The target is the ribosome maturation factor RimM from Bacillales.

Target sequence: MTTPESFVVGNIVKPQGLHGEVRVKIRTDFPEMRFSPGSSLTLVHSRAELPSSVTVAHSRRHRGVYIVKFREFDSIDEVEKLRGAEIRIPKDALHELGEHEYYFHEIIGCDVFTTDGAHVGTVKEILQPGANDVWVVKRQGSQKDLYLPYIADVVKQVFPEQKRIVIEWMEGLE

Starting minibinder: MSDDELRQAEFRFRRENREQYRDAFLSLQRRFGGNLVELPDGSILITFLYSPRRRSPLSDRRVRRQ

The two are predicted to dock like this:
Amino acid sequence: MTTPESFVVGNIVKPQGLHGEVRVKIRTDFPEMRFSPGSSLTLVHSRAELPSSVTVAHSRRHRGVYIVKFREFDSIDEVEKLRGAEIRIPKDALHELGEHEYYFHEIIGCDVFTTDGAHVGTVKEILQPGANDVWVVKRQGSQKDLYLPYIADVVKQVFPEQKRIVIEWMEGLE
Amino acid sequence: MSDDELRQAEFRFRRENREQYRDAFLSLQRRFGGNLVELPDGSILITFLYSPRRRSPLSDRRVRRQ
Repeated sequence: MTTPESFVVGNIVKPQGLHGEVRVKIRTDFPEMRFSPGSSLTLVHSRAELPSSVTVAHSRRHRGVYIVKFREFDSIDEVEKLRGAEIRIPKDALHELGEHEYYFHEIIGCDVFTTDGAHVGTVKEILQPGANDVWVVKRQGSQKDLYLPYIADVVKQVFPEQKRIVIEWMEGLE
Repeated sequence: MSDDELRQAEFRFRRENREQYRDAFLSLQRRFGGNLVELPDGSILITFLYSPRRRSPLSDRRVRRQ
């Protein structure tokens, strides 16, 4: 799996008010950064041809959603066509993450090895139940997936450029 | 309501590894429900249901180490 060219950060639900604001469902871990004034974003709509680029004029969080005004639109009539659009950020605009943090696309598709070098499988999915992220590994030659919490005792090293992960194997994982 | 995309997950670990896995499994149980059962050999089995994400590669979300 190669890295996508753009990433979804939100969905436009509907116009908000009369002056070009839209209500946005949050799809990013970084809404304050992605929707900050001056941010350049792309709009994608399956049925409408929209400008390829828009710029955030202002935004605010409201009850679990974001209210966003783009510089390009000033009225409810102009933003009605944006209903249902995806808001995306280009790959080259992704910011650098902190230590031991990775984007999903850096982890999904990685080969997983034990500290002894045995190949376990490939990461196919990430679950985020609230406390620890859980990496779902499709095992070679098994119909049962492996569920690995992302904690230091389990995940020892991540080499995203090599698509390689090293784990401590825990007996009883079957 | 449709649940034709649900997967059943099983996860088994030894009792002595309970502290290493505790927060991960409590949050899985809280989010997805499921069962925790102590097996006769002393190991712990957790089962739960979840819907796989169909479009997770398009996410700009991150994983973090706790």

Every structure and outcome described here is a computed prediction, and none has been checked at the bench.

What happens with histidine in place of the binder's Leu58?

Result: Predicted affinity decreases sharply from the starting design, our reference. This loop leucine rests against the target's Pro4 and forms a backbone hydrogen bond with its Val8. The variant has no reliably modelled binding position, so the more polar histidine may be a poor substitute at a hydrophobic contact.

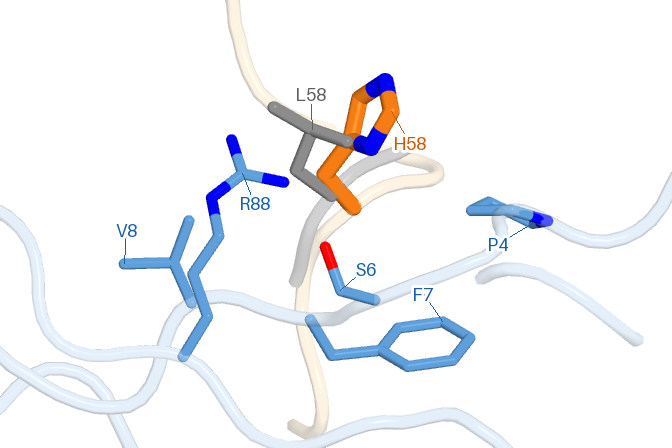
Histidine in place of Leu58 near target Pro4 and Val8, with the old side chain gray, the new one orange and target residues blue. Throughout, dashed lines are the polar contacts of just the one model drawn; some don't hold up in repeat predictions, and the text doesn't count them.

How about glutamate in place of Ala24, in the binder's helix?

Result: The swap is expected to hurt badly. Alanine lies against the target's Asn132 and hydrogen-bonds to it through the backbone. With glutamate, no dependable complex emerges, perhaps because a charge is costly in such close quarters.

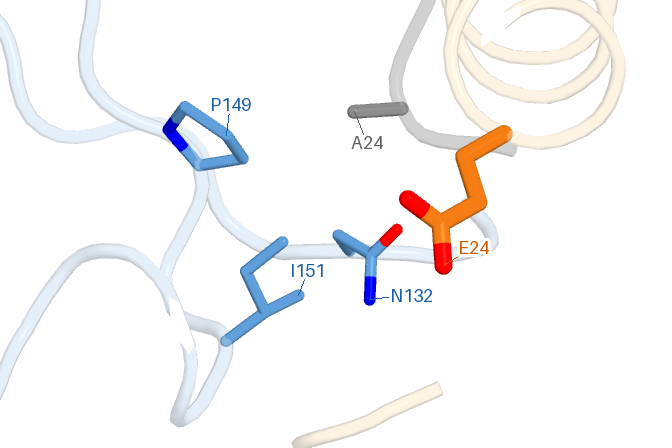
Glutamate in place of Ala24, overlaid on the reference near target Asn132, Pro149 and Ile151.

What does tyrosine in place of Arg62 do in the binder's last strand?

Result: It is predicted to weaken binding. Tyrosine keeps the backbone hydrogen bonds to the target's Asp29 and Gln128 and adds packing against its Leu97 and Tyr103. But arginine's salt bridge to target Glu101 disappears, as does a hydrogen bond from binder Tyr50 to target Glu125. The extra packing apparently cannot make up for them.

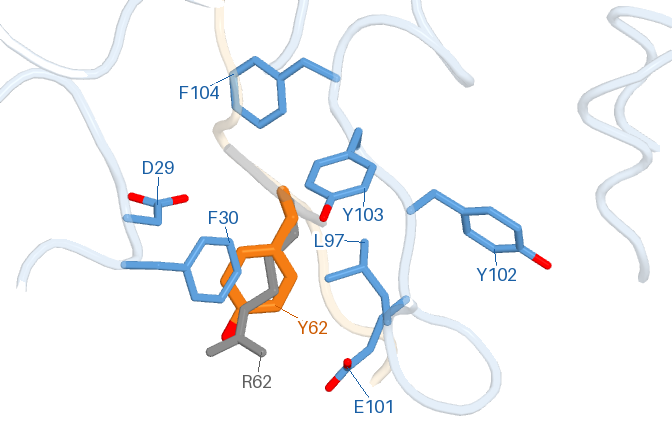
Tyrosine in place of Arg62, near target Phe30, Leu97, Glu101 and Tyr103.

What if the binder has isoleucine in place of Phe11 and tyrosine in place of Asp60?

Result: Predicted affinity decreases steeply. Phe11, in the first strand, touches the target's Tyr147 and Leu173, while the loop residue Asp60 hydrogen-bonds to target Thr28 and pairs with target Arg34. The variant gives up an aromatic ring at one site and a charge at the other, and cannot be placed with confidence. Either swap could be responsible.

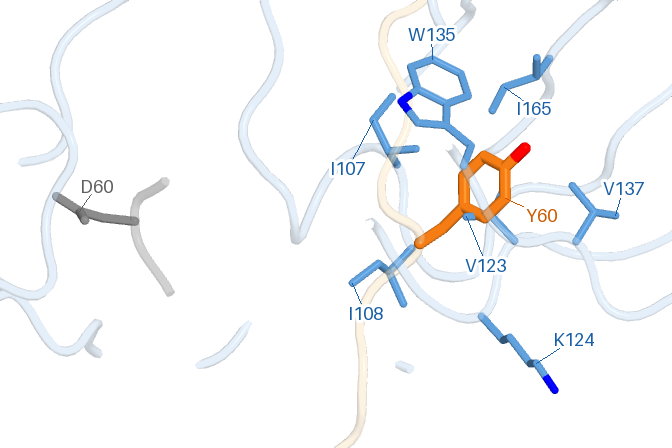
Tyrosine in place of Asp60, overlaid on the reference, with target Ile107, Ile108 and Trp135.

How does the binder fare with isoleucine in place of Ala9 and leucine in place of Arg31?

Result: The pair is expected to hurt greatly. In the reference, Ala9 on the first strand meets the target's Tyr147, and Arg31 on the helix leans on target Pro129. Isoleucine might crowd the tyrosine, but the modelled complex is too uncertain to tell.

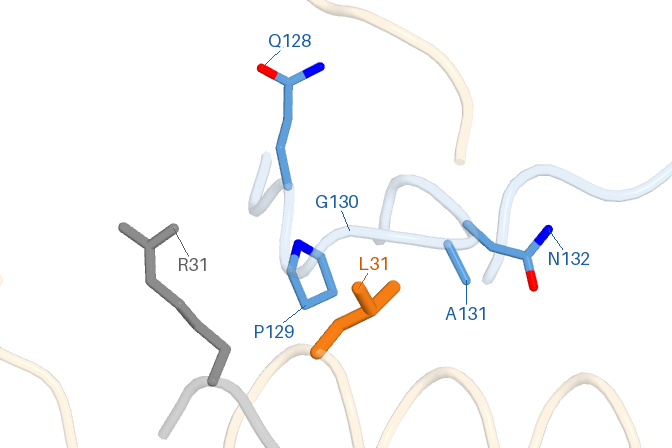
Leucine in place of Arg31, overlaid on the reference near target Gln128 and Pro129.

What about glutamate in place of Arg14, alanine in place of Ser27 and leucine in place of Arg65?

Result: Binding is predicted to weaken greatly. The binder's Arg14 normally forms a salt bridge with target Glu171, its Ser27 lies along target Pro129 to Ala131, and its Arg65 hydrogen-bonds to target His100. Repulsion between the two glutamates is plausible, though the swaps are not separated and no trustworthy arrangement is found.

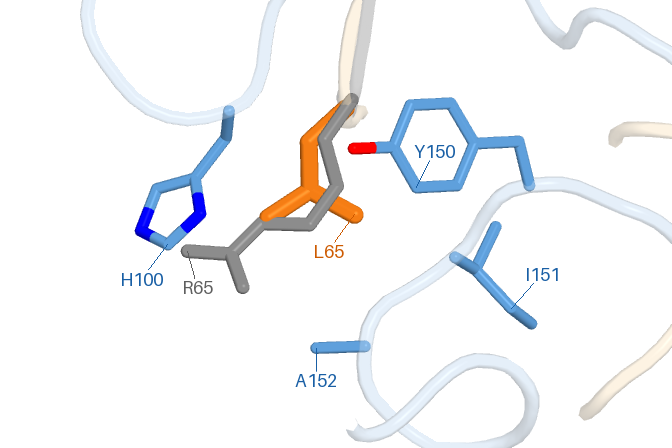
Leucine in place of Arg65, near target His100, Tyr150 and Ile151.

What comes of isoleucine in place of Arg61 together with tyrosine in place of Arg62?

Result: Predicted affinity decreases sharply, further than with the tyrosine alone. Isoleucine preserves the binder loop's backbone hydrogen bond with the target's Phe104, but loses the salt bridge to target Asp29 and the hydrogen bond to target Gln128. This suggests that the charged tip of Arg61 matters.

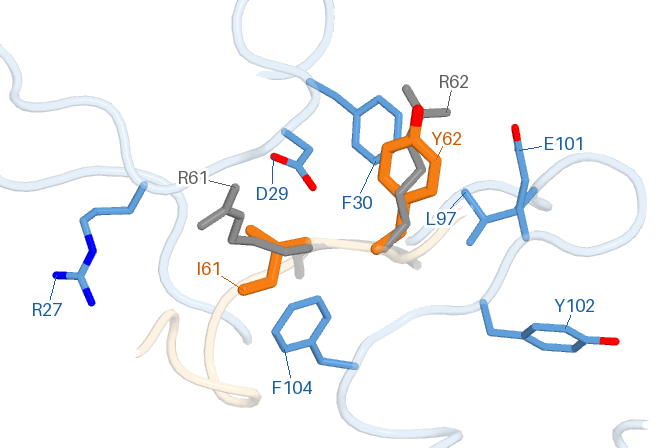
Isoleucine in place of Arg61 and tyrosine in place of Arg62, near target Asp29, Glu101 and Phe104.

And lysine in place of Ala9, serine in place of Ala24 and lysine in place of Leu28?

Result: This combination is expected to hurt severely, and where the binder would sit becomes unclear. Its Leu28 ordinarily nestles against the target's Pro129 and Val134, and its Ala9 against target Tyr147. Lysines may suit these largely nonpolar contacts poorly, although the serine could also contribute.

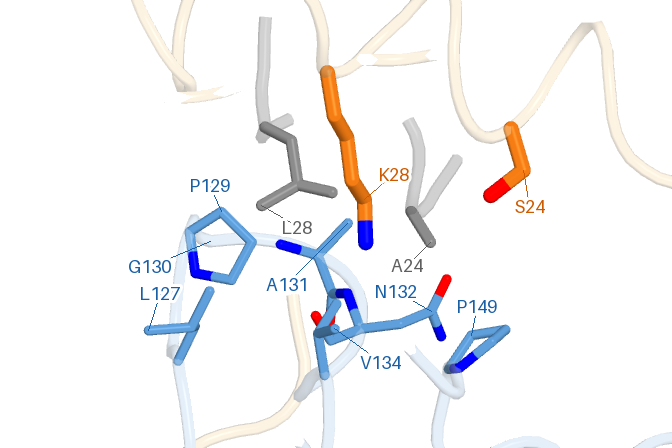
Lysine in place of Leu28 and serine in place of Ala24, overlaid on the reference near target Pro129, Asn132 and Val134.

What follows from phenylalanine in place of Arg61 and leucine in place of Val63?

Result: A large decrease in affinity is predicted, with no convincing bound structure. The binder's Val63 fits among the target's Tyr102, Phe104, Ile126, Trp135 and Tyr150. Leucine may be the wrong shape for that pocket, but the loss of Arg61's charge could also explain the outcome.

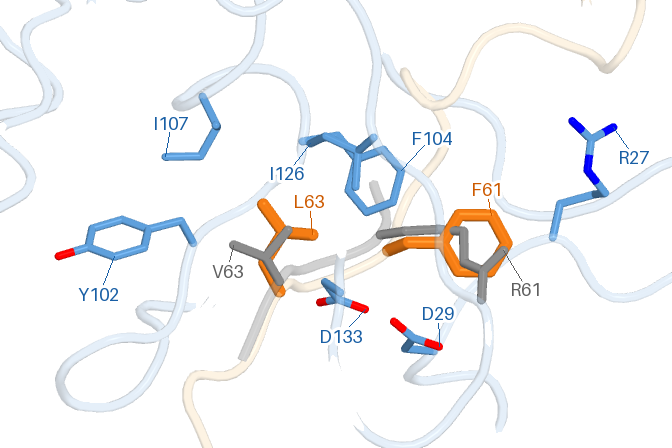
Leucine in place of Val63 and phenylalanine in place of Arg61, near target Asp29, Tyr102 and Phe104.

How do glutamate in place of Gln20, glutamate in place of Arg53 and leucine in place of Arg61 play out?

Result: Together they are predicted to weaken binding substantially. The binder's new Glu20 sits near the like-charged target Asp153, and position 53 loses its backbone hydrogen bond to target Glu125. Leucine, like isoleucine earlier, cannot pair with target Asp29. All three swaps make the binder more negative beside acidic residues, a likely liability.

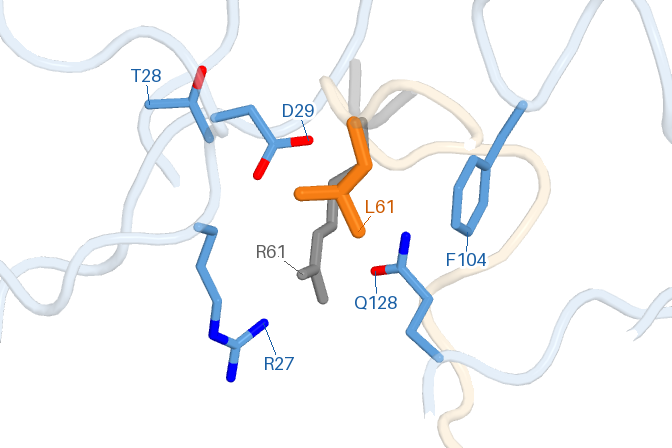
Leucine in place of Arg61, near target Asp29, Phe104 and Gln128.

What does threonine in place of Ala9 do on its own?

Result: Predicted affinity decreases. Threonine still touches the target's Tyr147, but binder Glu10 loses its salt bridge to target Lys144, and binder Phe48 comes away from target Leu127. The branched side chain may nudge the strands out of position.

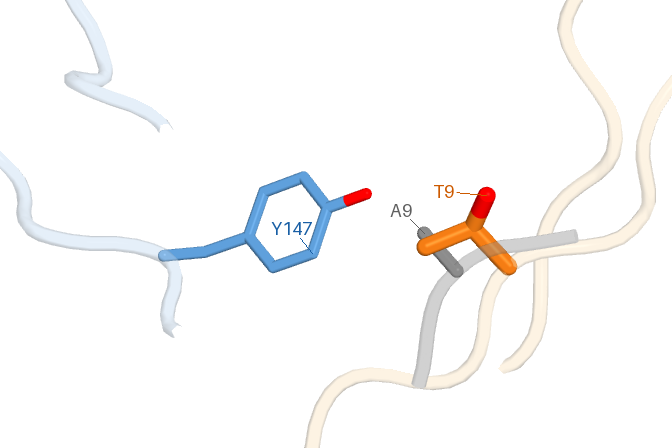
Threonine in place of Ala9, beside target Tyr147.

How about serine in place of Pro52, in the binder's third strand?

Result: This swap is expected to help, and the variant becomes the reference. Proline only grazes the target's Glu125, whereas serine hydrogen-bonds to it. Proline has no hydrogen-bond donor, so supplying one beside an acidic residue probably explains the gain.

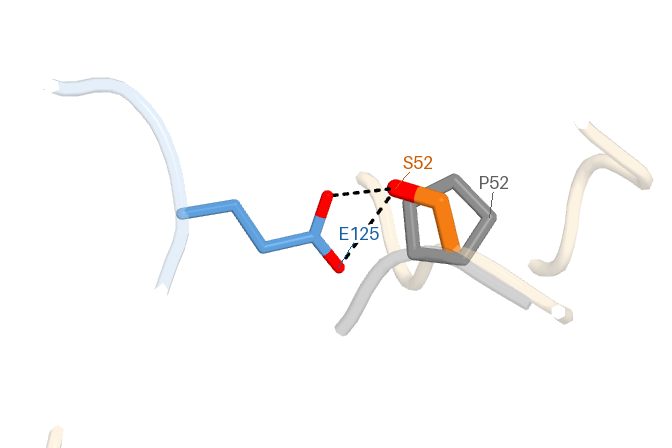
Serine in place of Pro52, beside target Glu125.

What happens on adding methionine in place of Ala24, tyrosine in place of Phe32 and arginine in place of Gln66?

Result: Predicted affinity increases, and all three join Ser52 in the reference. Methionine keeps alanine's contacts with the target's Asn132 and Pro149 and also reaches its Val134, suggesting that glutamate's earlier trouble was charge more than size. At the binder's tail, Arg66 trades contacts with target Ala131 and Asn132 for a backbone hydrogen bond with target Tyr150 and packing against the adjacent Ile151. Binder position 32 stays peripheral. No single swap can be given the credit.

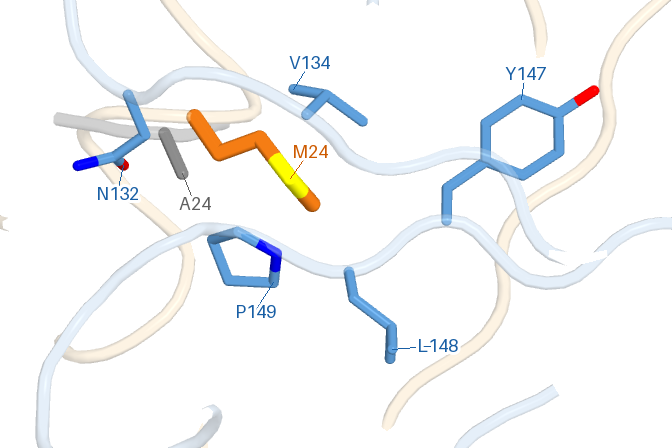
Methionine in place of Ala24, near target Asn132, Val134 and Pro149.

What about phenylalanine in place of Tyr21 and threonine in place of Ser59?

Result: The pair is predicted to strengthen binding, so both enter the reference. On the binder's helix, phenylalanine touches the target's Pro149, Met170 and Leu173 just as tyrosine does, without bringing a hydroxyl to this greasy patch. In the loop, threonine gains a contact with target Phe104. Either change, or both, may underlie the improvement.

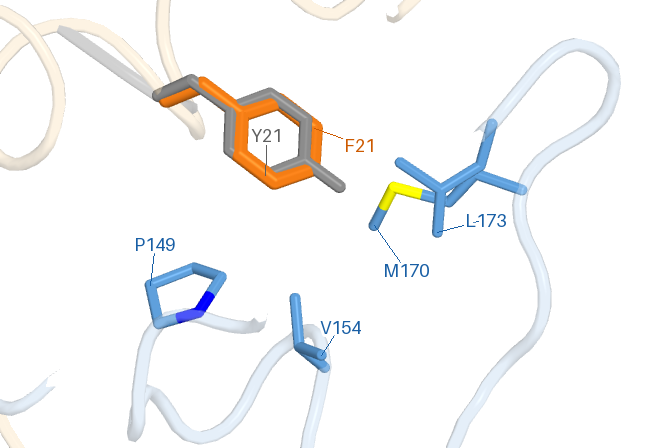
Phenylalanine in place of Tyr21, near target Pro149, Met170 and Leu173.

How does the binder respond to alanine in place of Asn17 and threonine in place of Val63?

Result: Predicted affinity decreases greatly. Asn17, in a loop, hardly reaches the target, so suspicion falls on position 63, without proof. Threonine resembles valine in shape and even hydrogen-bonds to the target's Asp133 and Trp135, but it loses contact with target Tyr150. Burying a hydroxyl in this mostly hydrophobic pocket may cost more than those bonds repay.

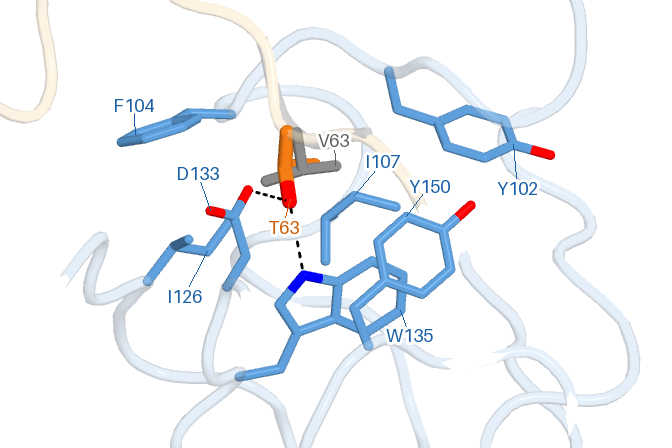
Threonine in place of Val63, among target Tyr102, Phe104, Asp133, Trp135 and Tyr150.

What does aspartate in place of Arg18 do in the binder's helix?

Result: It is expected to hurt considerably. Neither residue makes a lasting contact with the target, so direct contacts do not explain this. Others shift, including a lost salt bridge from binder Arg7 to target Asp145, and the effect may be indirect.

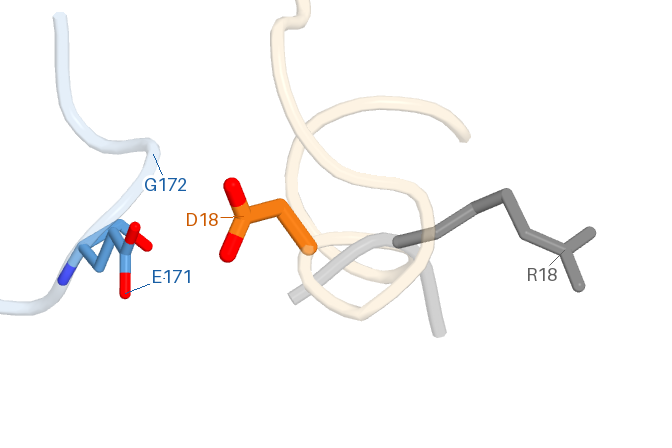
Aspartate in place of Arg18, with target Glu171 and Gly172.

The best design overall carries Phe21, Met24, Tyr32, Ser52, Thr59 and Arg66. Its interface is modelled with confidence, and its predicted binding is much stronger than at the start.

Final sequence: MSDDELRQAEFRFRRENREQFRDMFLSLQRRYGGNLVELPDGSILITFLYSSRRRSPLTDRRVRRR

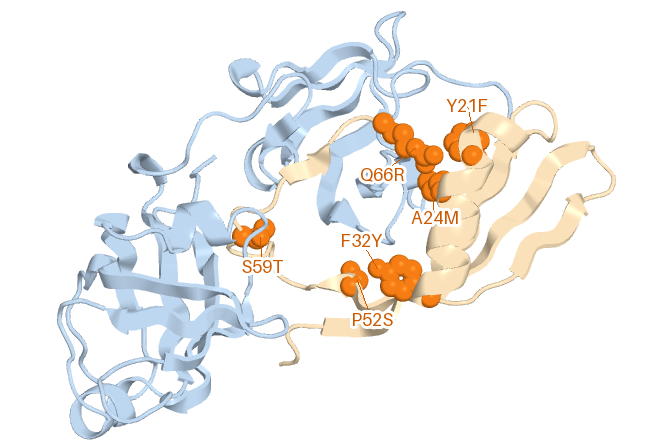
The whole final complex, with the target pale blue, the binder pale orange and side chains that differ from the start as orange spheres.

So what does RimM want from a binder? The predictions favor an extended segment that hydrogen-bonds along the target's backbone, with leucine at binder position 58 and valine at 63 in the aromatic pocket. Between them, they favor matched charges: binder Asp60, Arg61 and Arg62 opposite target Arg34, Asp29 and Glu101.

On the binder's helix, they favor nonpolar side chains at 21, 24 and 28, though much of that evidence comes from combined swaps. On its strands, they favor a small alanine at 9 against target Tyr147 and a hydrogen-bond donor at 52 for target Glu125.

The changes to avoid, by these predictions, are putting charged or polar groups into hydrophobic contacts, trading salt-bridging arginines for extra packing, and adding negative charge near the target's acidic residues.